# Substitutions in a minibinder against a CarD-like protein

The target is a CarD-like/TRCF RNAP-interacting domain-containing protein from Ktedonobacterales.

Target sequence: MSIVILHVGERVFWGAPEVIYLEGTIASLQPTEQMAIVHIDRATPHSAHLIDSDIPFAANGLVPLKGDSPPGTTDKRSAERLPPPQLSDDEKIWRTAATAIHQVYGYQLPPDQEKTLIEQVKRELERDPARRAQIIASMDEILKREW

Starting binder: MNIKIIIIIIIYFFFFLANAEKMRKGGDDEEEFEKMEKEMLEEVSKEKDVTSEDKEQVKPYLKFYKQLFLKN

Co-folded model of the target and the binder:
Amino acid sequence: MSIVILHVGERVFWGAPEVIYLEGTIASLQPTEQMAIVHIDRATPHSAHLIDSDIPFAANGLVPLKGDSPPGTTDKRSAERLPPPQLSDDEKIWRTAATAIHQVYGYQLPPDQEKTLIEQVKRELERDPARRAQIIASMDEILKREW
Amino acid sequence: MNIKIIIIIIIYFFFFLANAEKMRKGGDDEEEFEKMEKEMLEEVSKEKDVTSEDKEQVKPYLKFYKQLFLKN
Repeated sequence: MSIVILHVGERVFWGAPEVIYLEGTIASLQPTEQMAIVHIDRATPHSAHLIDSDIPFAANGLVPLKGDSPPGTTDKRSAERLPPPQLSDDEKIWRTAATAIHQVYGYQLPPDQEKTLIEQVKRELERDPARRAQIIASMDEILKREW
Repeated sequence: MNIKIIIIIIIYFFFFLANAEKMRKGGDDEEEFEKMEKEMLEEVSKEKDVTSEDKEQVKPYLKFYKQLFLKN
């Protein structure tokens, strides 16, 4: 009932401007698997190398774009490397946990349930030092993304 | 969904984002993707609390990432 209905050609966004924000047009849908492929044409500067990519998302993680793009986004793909944001390891893990929950459940969960799930993912990552290190390295690579 | 499976999904999503430029060029990275896919499935299989249903929930993400990684 709370499923957002998406259409090919619709403008959508994913994520949040603080780390990864991706905006684009739905290129295709697979309703059986509840996935959508989005052609990205606008992003935050640290993610601008993803412009012109087709990226799969869980459909419930996509939000129809109803207004103007957020301030600080760009439509220019850039080879220019920006200084990485100064995030602590704990913030990297928290952002990863939030991203994971949004990838799987979207933004439609009640806020208390969303917070609980994010905290559960964070706690599970803290129990596995090898996975925690892998996630931190992956986040660093994404934030430093080279062209 | 099992929390450990969610973690594995996000690991692969980050791999996809980090490799998006290769995927735009398409080409001959099939062996590299197959290695990553095998590693992901091995990690899923090692989780004690993972059922056959949990393993099936991973497959749509792998299918989409594989299609994008190998088509572009």

Every structure and effect on binding below is a computed estimate, and none has been measured.

## Tyr65Ile

Binder Tyr65, in helix 3, only grazes target Gln103. When Tyr65Ile is modeled, the complex is greatly destabilized relative to the starting design, our first incumbent. The mutant has no reliable placement on the target. So faint a contact does not explain the loss, though the aromatic ring may support the binder's own fold.

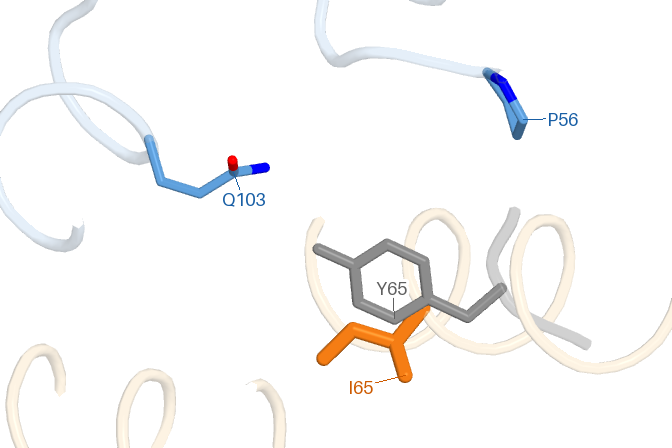
Tyr65Ile near target Pro56 and Gln103, with the old side chain gray, the new one orange and target residues blue. The close-ups each come from a single predicted structure, whose polar contacts are dashed; the text counts only contacts that most of the models share.

## Glu21Tyr/Lys63Asp

Binder Glu21, in helix 1, has no stable target partner, while Lys63, in helix 3, forms a salt bridge with target Glu33. Our model estimates that the pair diminishes binding, and the mutant's position is uncertain. Aspartate would replace attraction to Glu33 with repulsion, a plausible cause, although Tyr21 may contribute.

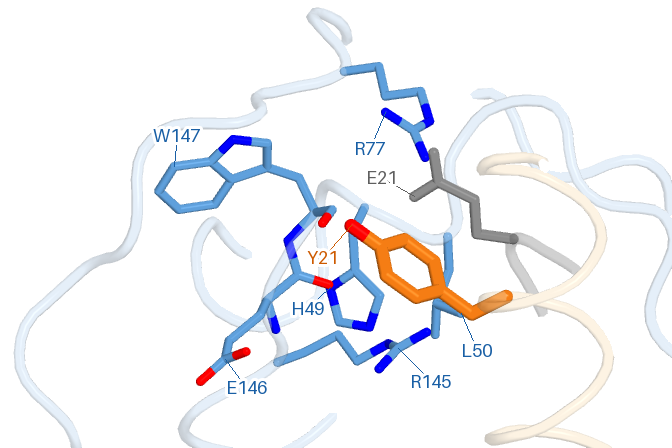
Glu21Tyr, overlaid on the earlier pose, near target His49, Arg77, Arg145 and Trp147.

## Leu17Met

Binder Leu17, in helix 1, rests against target Ile142. With Leu17Met, predicted affinity shows no real departure from the incumbent's. The flexible methionine keeps Ile142 and reaches target Ile20 and Trp147, but binder Ile6, Phe14 and Leu68 each give up some packing. The gains and losses may cancel, and leucine stays.

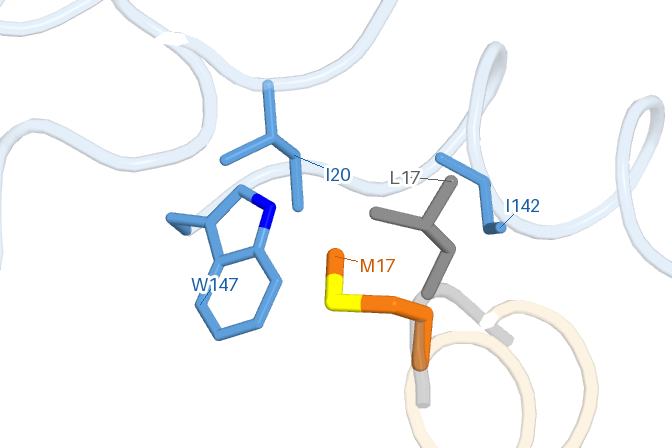
Leu17Met, with the old binder overlaid on the new pose, beside target Ile20, Ile142 and Trp147.

## Met1Val/Lys4Gln

Binder Met1 lies against target Val104 and makes a backbone hydrogen bond to Tyr105, while Lys4, in helix 1, touches target Glu124. Swap in Met1Val/Lys4Gln and the mutant is expected to bind much like the incumbent. Val1 keeps the hydrogen bond and shifts its packing to Tyr105, and Gln4 hydrogen-bonds to Glu124. These look like even trades, and neither is kept.

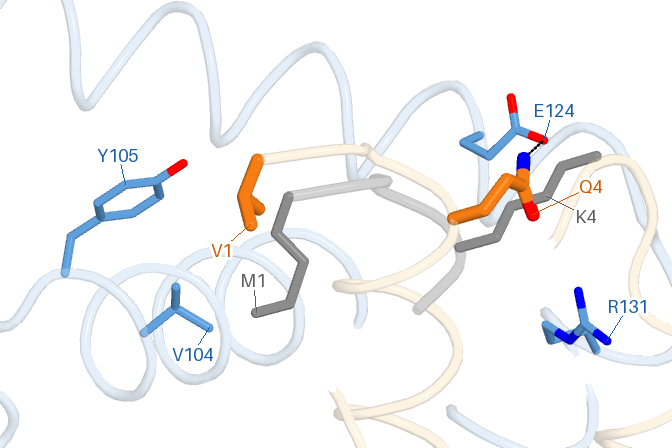
Met1Val/Lys4Gln with target Val104, Tyr105, Glu124 and Arg131.

## Met1Leu

Here binder Met1, the partner of target Val104 and Tyr105, changes alone. When Met1Leu is modeled, the complex is essentially unaffected. Leucine reproduces both the packing and the backbone bond, as suits a hydrophobic side chain of similar size. The incumbent stands.

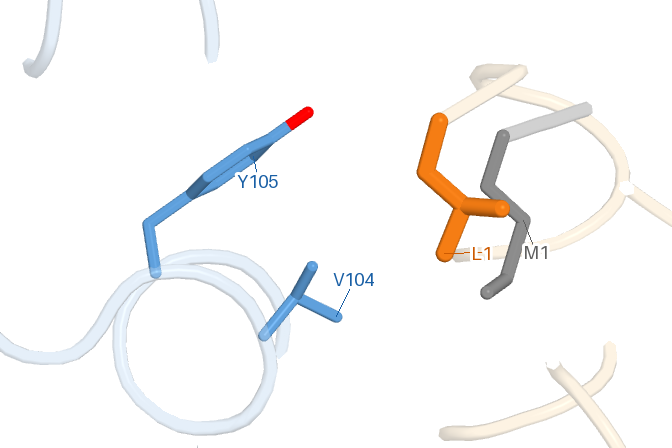
Met1Leu beside target Val104 and Tyr105.

## Leu17Phe/Phe64Leu

Binder Leu17 touches target Ile142, and Phe64, in helix 3, covers target Met35 and Pro56. Our model estimates that exchanging these residue types weakens binding, and it finds no dependable arrangement for the complex. A rigid ring may crowd position 17, or leucine may cover too little at position 64. This mutant cannot separate the two.

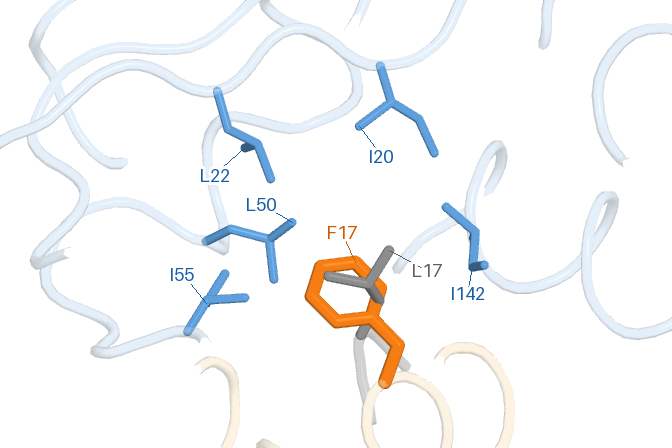
Leu17Phe, overlaid on the earlier pose, among target Ile20, Leu22, Leu50, Ile55 and Ile142.

## Phe13Leu

Binder Phe13, in helix 1, sits against target Trp14 and Gln103. Predicted affinity for Phe13Leu is about level with the incumbent's. The smaller leucine only brushes those residues, but new packing elsewhere, including binder Tyr61 against target Gln103, may compensate. The ring appears dispensable here, though the incumbent retains it.

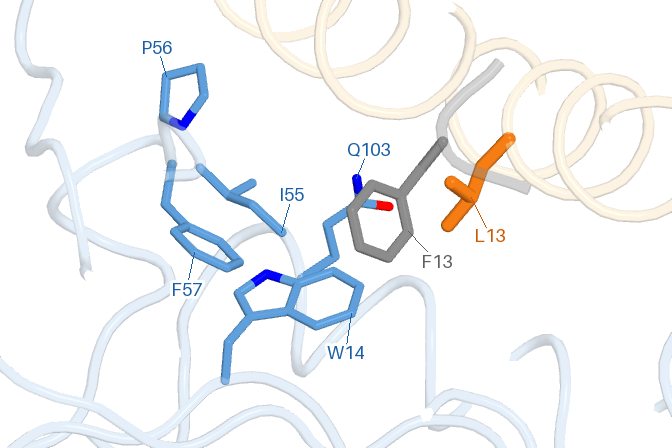
Phe13Leu near target Trp14, Phe57 and Gln103.

## Ile3Ala/Asn19Pro

In helix 1, binder Ile3 nestles against target Gln120, Val121 and Glu124, while Asn19 just reaches target Arg145. Swap in Ile3Ala/Asn19Pro and the result is a far weaker predicted binder, with no trustworthy pose. Alanine removes most of a well-packed side chain, and proline lacks the backbone amide hydrogen that a helix needs. Either could be responsible.

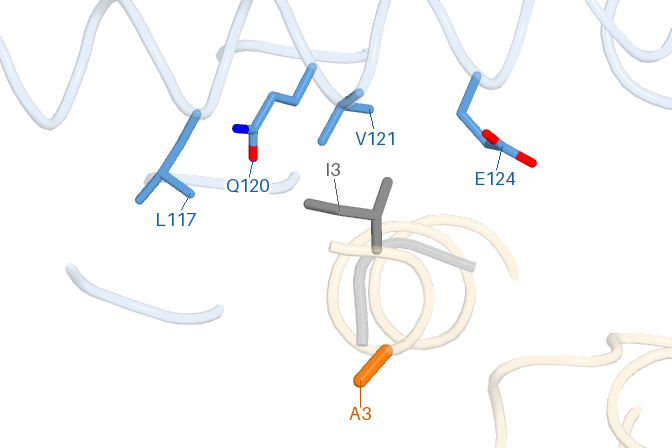
Ile3Ala, overlaid on the earlier pose, facing target Leu117, Gln120, Val121 and Glu124.

## Ile10Trp

Binder Ile10, in helix 1, fits against Thr96, Thr99 and Ala100 on a target helix. When Ile10Trp is modeled, the complex is severely destabilized and cannot be positioned with confidence. Those small target residues probably let the helices approach closely, leaving no room for tryptophan's double ring.

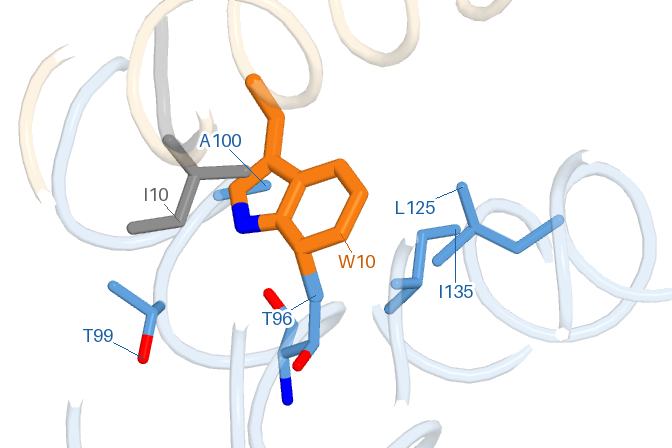
Ile10Trp among target Thr96, Thr99, Ala100, Leu125 and Ile135.

## Glu21Gln

Binder Glu21 makes no lasting contact with the target. Our model estimates that Glu21Gln leaves binding about the same. The neutral glutamine settles against target His49 and Trp147, while binder Ala18 loses its backbone hydrogen bond to target Arg145. New contacts need not bring a net gain, and Glu21 stays.

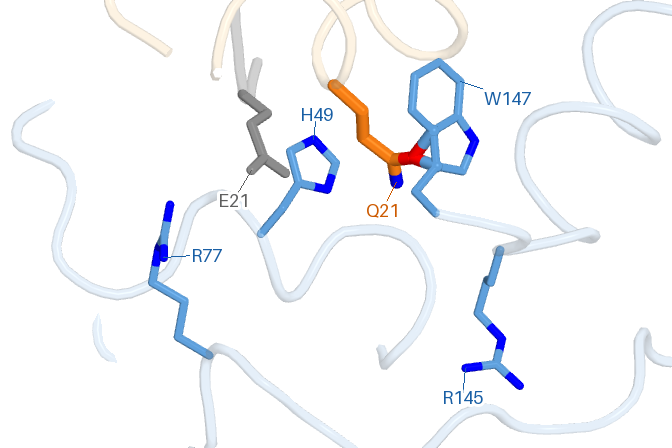
Glu21Gln near target His49, Arg77, Arg145 and Trp147.

## Ile11Thr/Leu68Tyr

Binder Ile11, in helix 1, touches target Arg131 and Ile135, and Leu68, in helix 3, touches target Ile55. Predicted affinity for the pair improves on the incumbent's, so this mutant takes its place. Thr11 lies against Arg131 and Gln134, polar neighbors that may suit its hydroxyl group. Tyr68 meets target Pro56, and aromatic rings often stack well on proline. Either substitution, or both, could supply the gain.

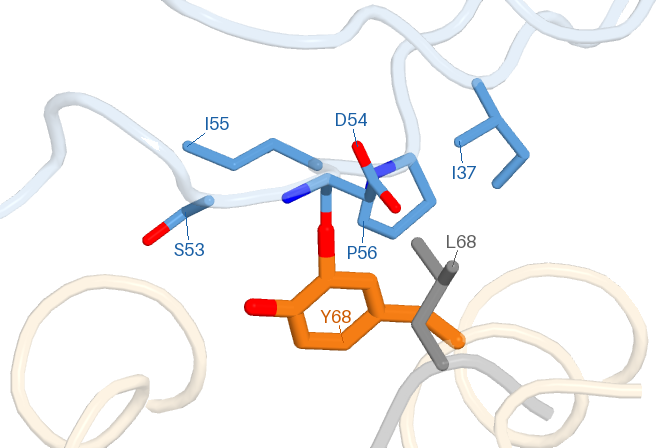
Leu68Tyr beside target Ile37, Ser53, Asp54, Ile55 and Pro56.

## Met1His

Binder Met1 still contacts target Val104 with its side chain and Tyr105 through its backbone. Swap in Met1His and the mutant is a stronger predicted binder, becoming the incumbent. Histidine loses the backbone bond but packs against both residues. Its flat ring may cover this patch better than the aliphatic methionine, valine or leucine. Farther away, binder Pro60 gains contact with target Glu33 and Met35.

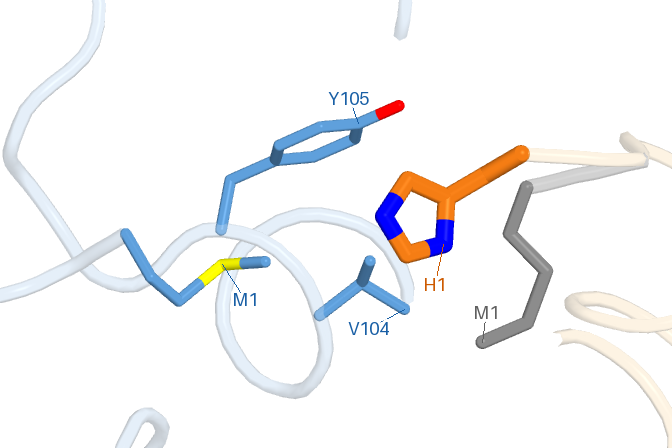
Met1His near target Met1, Val104 and Tyr105.

## Pro60Ile

Binder Pro60, in helix 3, now leans on target Glu33 and Met35. When Pro60Ile is modeled, the complex is stabilized, and the substitution is carried forward. Isoleucine has the same partners, so the contacts alone do not explain the gain. Removing proline may give a more regular helix, from which binder Tyr68 packs against target Pro56.

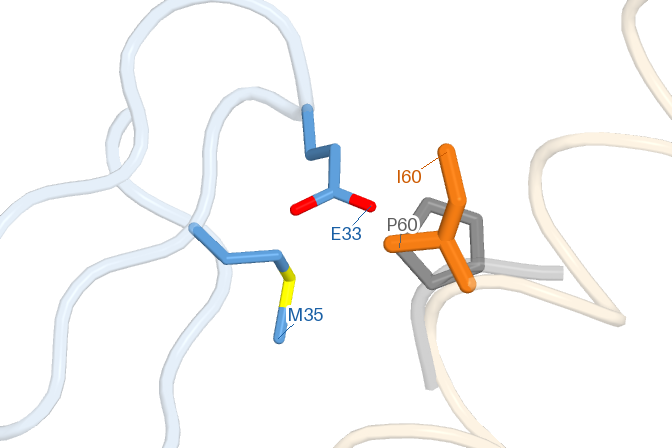
Pro60Ile against target Glu33 and Met35.

## Ile7Ala/Phe64Asn

In the incumbent, binder Ile7 in helix 1 touches target Val121, Glu124, Leu125 and Arg131, while Phe64 spans target Gln30, Glu33, Met35, Ile37 and Pro56. Our model estimates that the pair reduces binding. Ala7 keeps Glu124 and Leu125, but Asn64 only skims Glu33, and binder Lys4 loses a salt bridge to target Glu124. Both side chains shrink, so the blame cannot be assigned from this mutant alone.

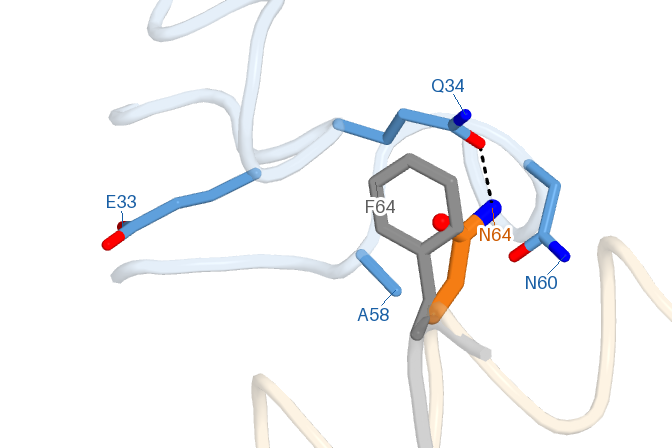
Phe64Asn, with the old binder overlaid on the new pose, near target Glu33, Gln34, Ala58 and Asn60.

## Lys22Glu/Phe64Asn

Binder Lys22, in helix 1, lightly touches target Arg145, and Phe64 covers the broad patch around target Met35. Predicted affinity for this pair falls far below the incumbent's. Glu22 finds no regular partner, and Asn64 retains only Met35. The lost aromatic packing is a likely cause, though the charge reversal could also matter.

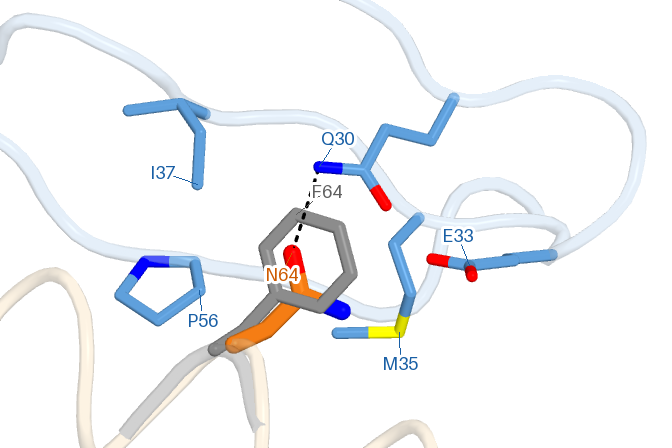
Phe64Asn from the Lys22Glu/Phe64Asn mutant, with target Gln30, Glu33, Met35, Ile37 and Pro56.

## Phe64Asn

Binder Phe64, which reaches across target Met35, Ile37, Pro56 and their neighbors, now changes alone. Swap in Phe64Asn and the mutant is expected to bind far more weakly. Asparagine holds on to just Met35 and Pro56. This substitution is therefore enough for a large loss, probably because a small polar amide cannot replace a broad hydrophobic ring. That reading also fits the decline of the mutant carrying Leu64.

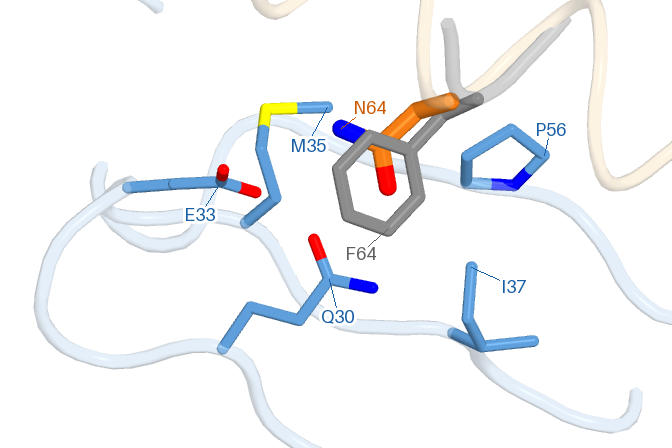
Phe64Asn alone, facing target Gln30, Glu33, Met35, Ile37 and Pro56.

## Ile7Ala/Asp29Gly

Binder Ile7 lies against the target surface around Val121 and Leu125, while Asp29, in helix 2, has no consistent target contact. When Ile7Ala/Asp29Gly is modeled, the complex is stabilized, and both substitutions are kept. Ala7 touches target Glu124 and Leu125, and Gly29 remains unengaged. Binder Phe14 trades target Ile135 and Met139 for Thr99, while binder Tyr68 and Phe69 gain target Ile37 and Ile55, respectively.

The smaller alanine may let the binder settle differently, which would also fit the milder loss when it accompanies Phe64Asn. However, Gly29 could act through the fold, and neither is tested alone against the incumbent.

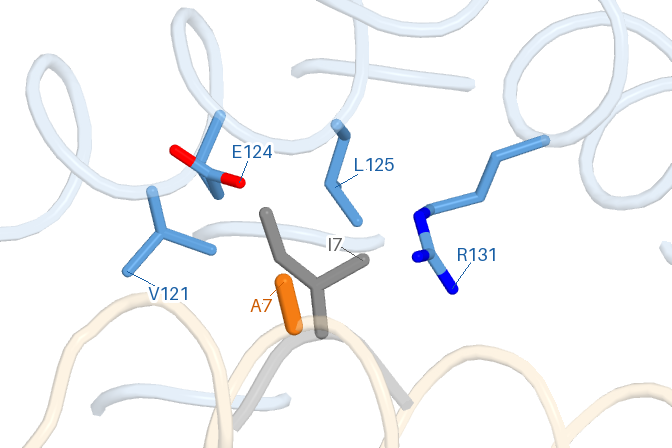
Ile7Ala beside target Val121, Glu124, Leu125 and Arg131.

## The resulting design and the target's preferences

The best design carries Met1His/Ile7Ala/Ile11Thr/Pro60Ile/Leu68Tyr/Asp29Gly. It is predicted to bind far better than the starting design, with a confidently modeled interface.

Final binder: HNIKIIAIIITYFFFFLANAEKMRKGGDGEEEFEKMEKEMLEEVSKEKDVTSEDKEQVKIYLKFYKQYFLKN

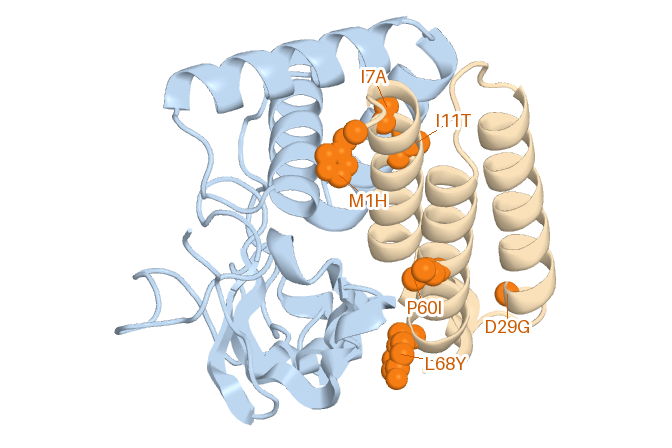
The whole final complex, with the target pale blue, the binder pale orange and side chains that differ from the start as orange spheres.

Along the target's helices, the predictions favor a close fit from binder helix 1 and the residue leading into it. His1 covers target Val104 and Tyr105, Ile3 meets target Val121, and a compact hydrophobic Ile10 faces target Thr96, Thr99 and Ala100. Small Ala7 and polar Thr11 suit this face, although each was gained as part of a pair. Binder Phe14 also packs here but was never varied. Leucine is tolerated at binder position 13, and methionine at 17.

On the target's strands, the predictions favor large aromatic side chains from binder helix 3. Phe64, over target Met35 and Ile37, has the clearest support, while Tyr65, Tyr68 and Phe69 gather around target Pro56. Isoleucine is preferred to proline at binder position 60. Salt bridges complete the modeled interface, joining binder Lys22, Glu43 and Lys63 to target Glu141, Arg131 and Glu33, respectively.

The predictions argue most directly against tryptophan at binder position 10, asparagine at 64 and isoleucine at 65. With less certainty, since the evidence comes from paired substitutions, they also discourage trimming Ile3, placing proline within helix 1 and setting a negative charge opposite target Glu33.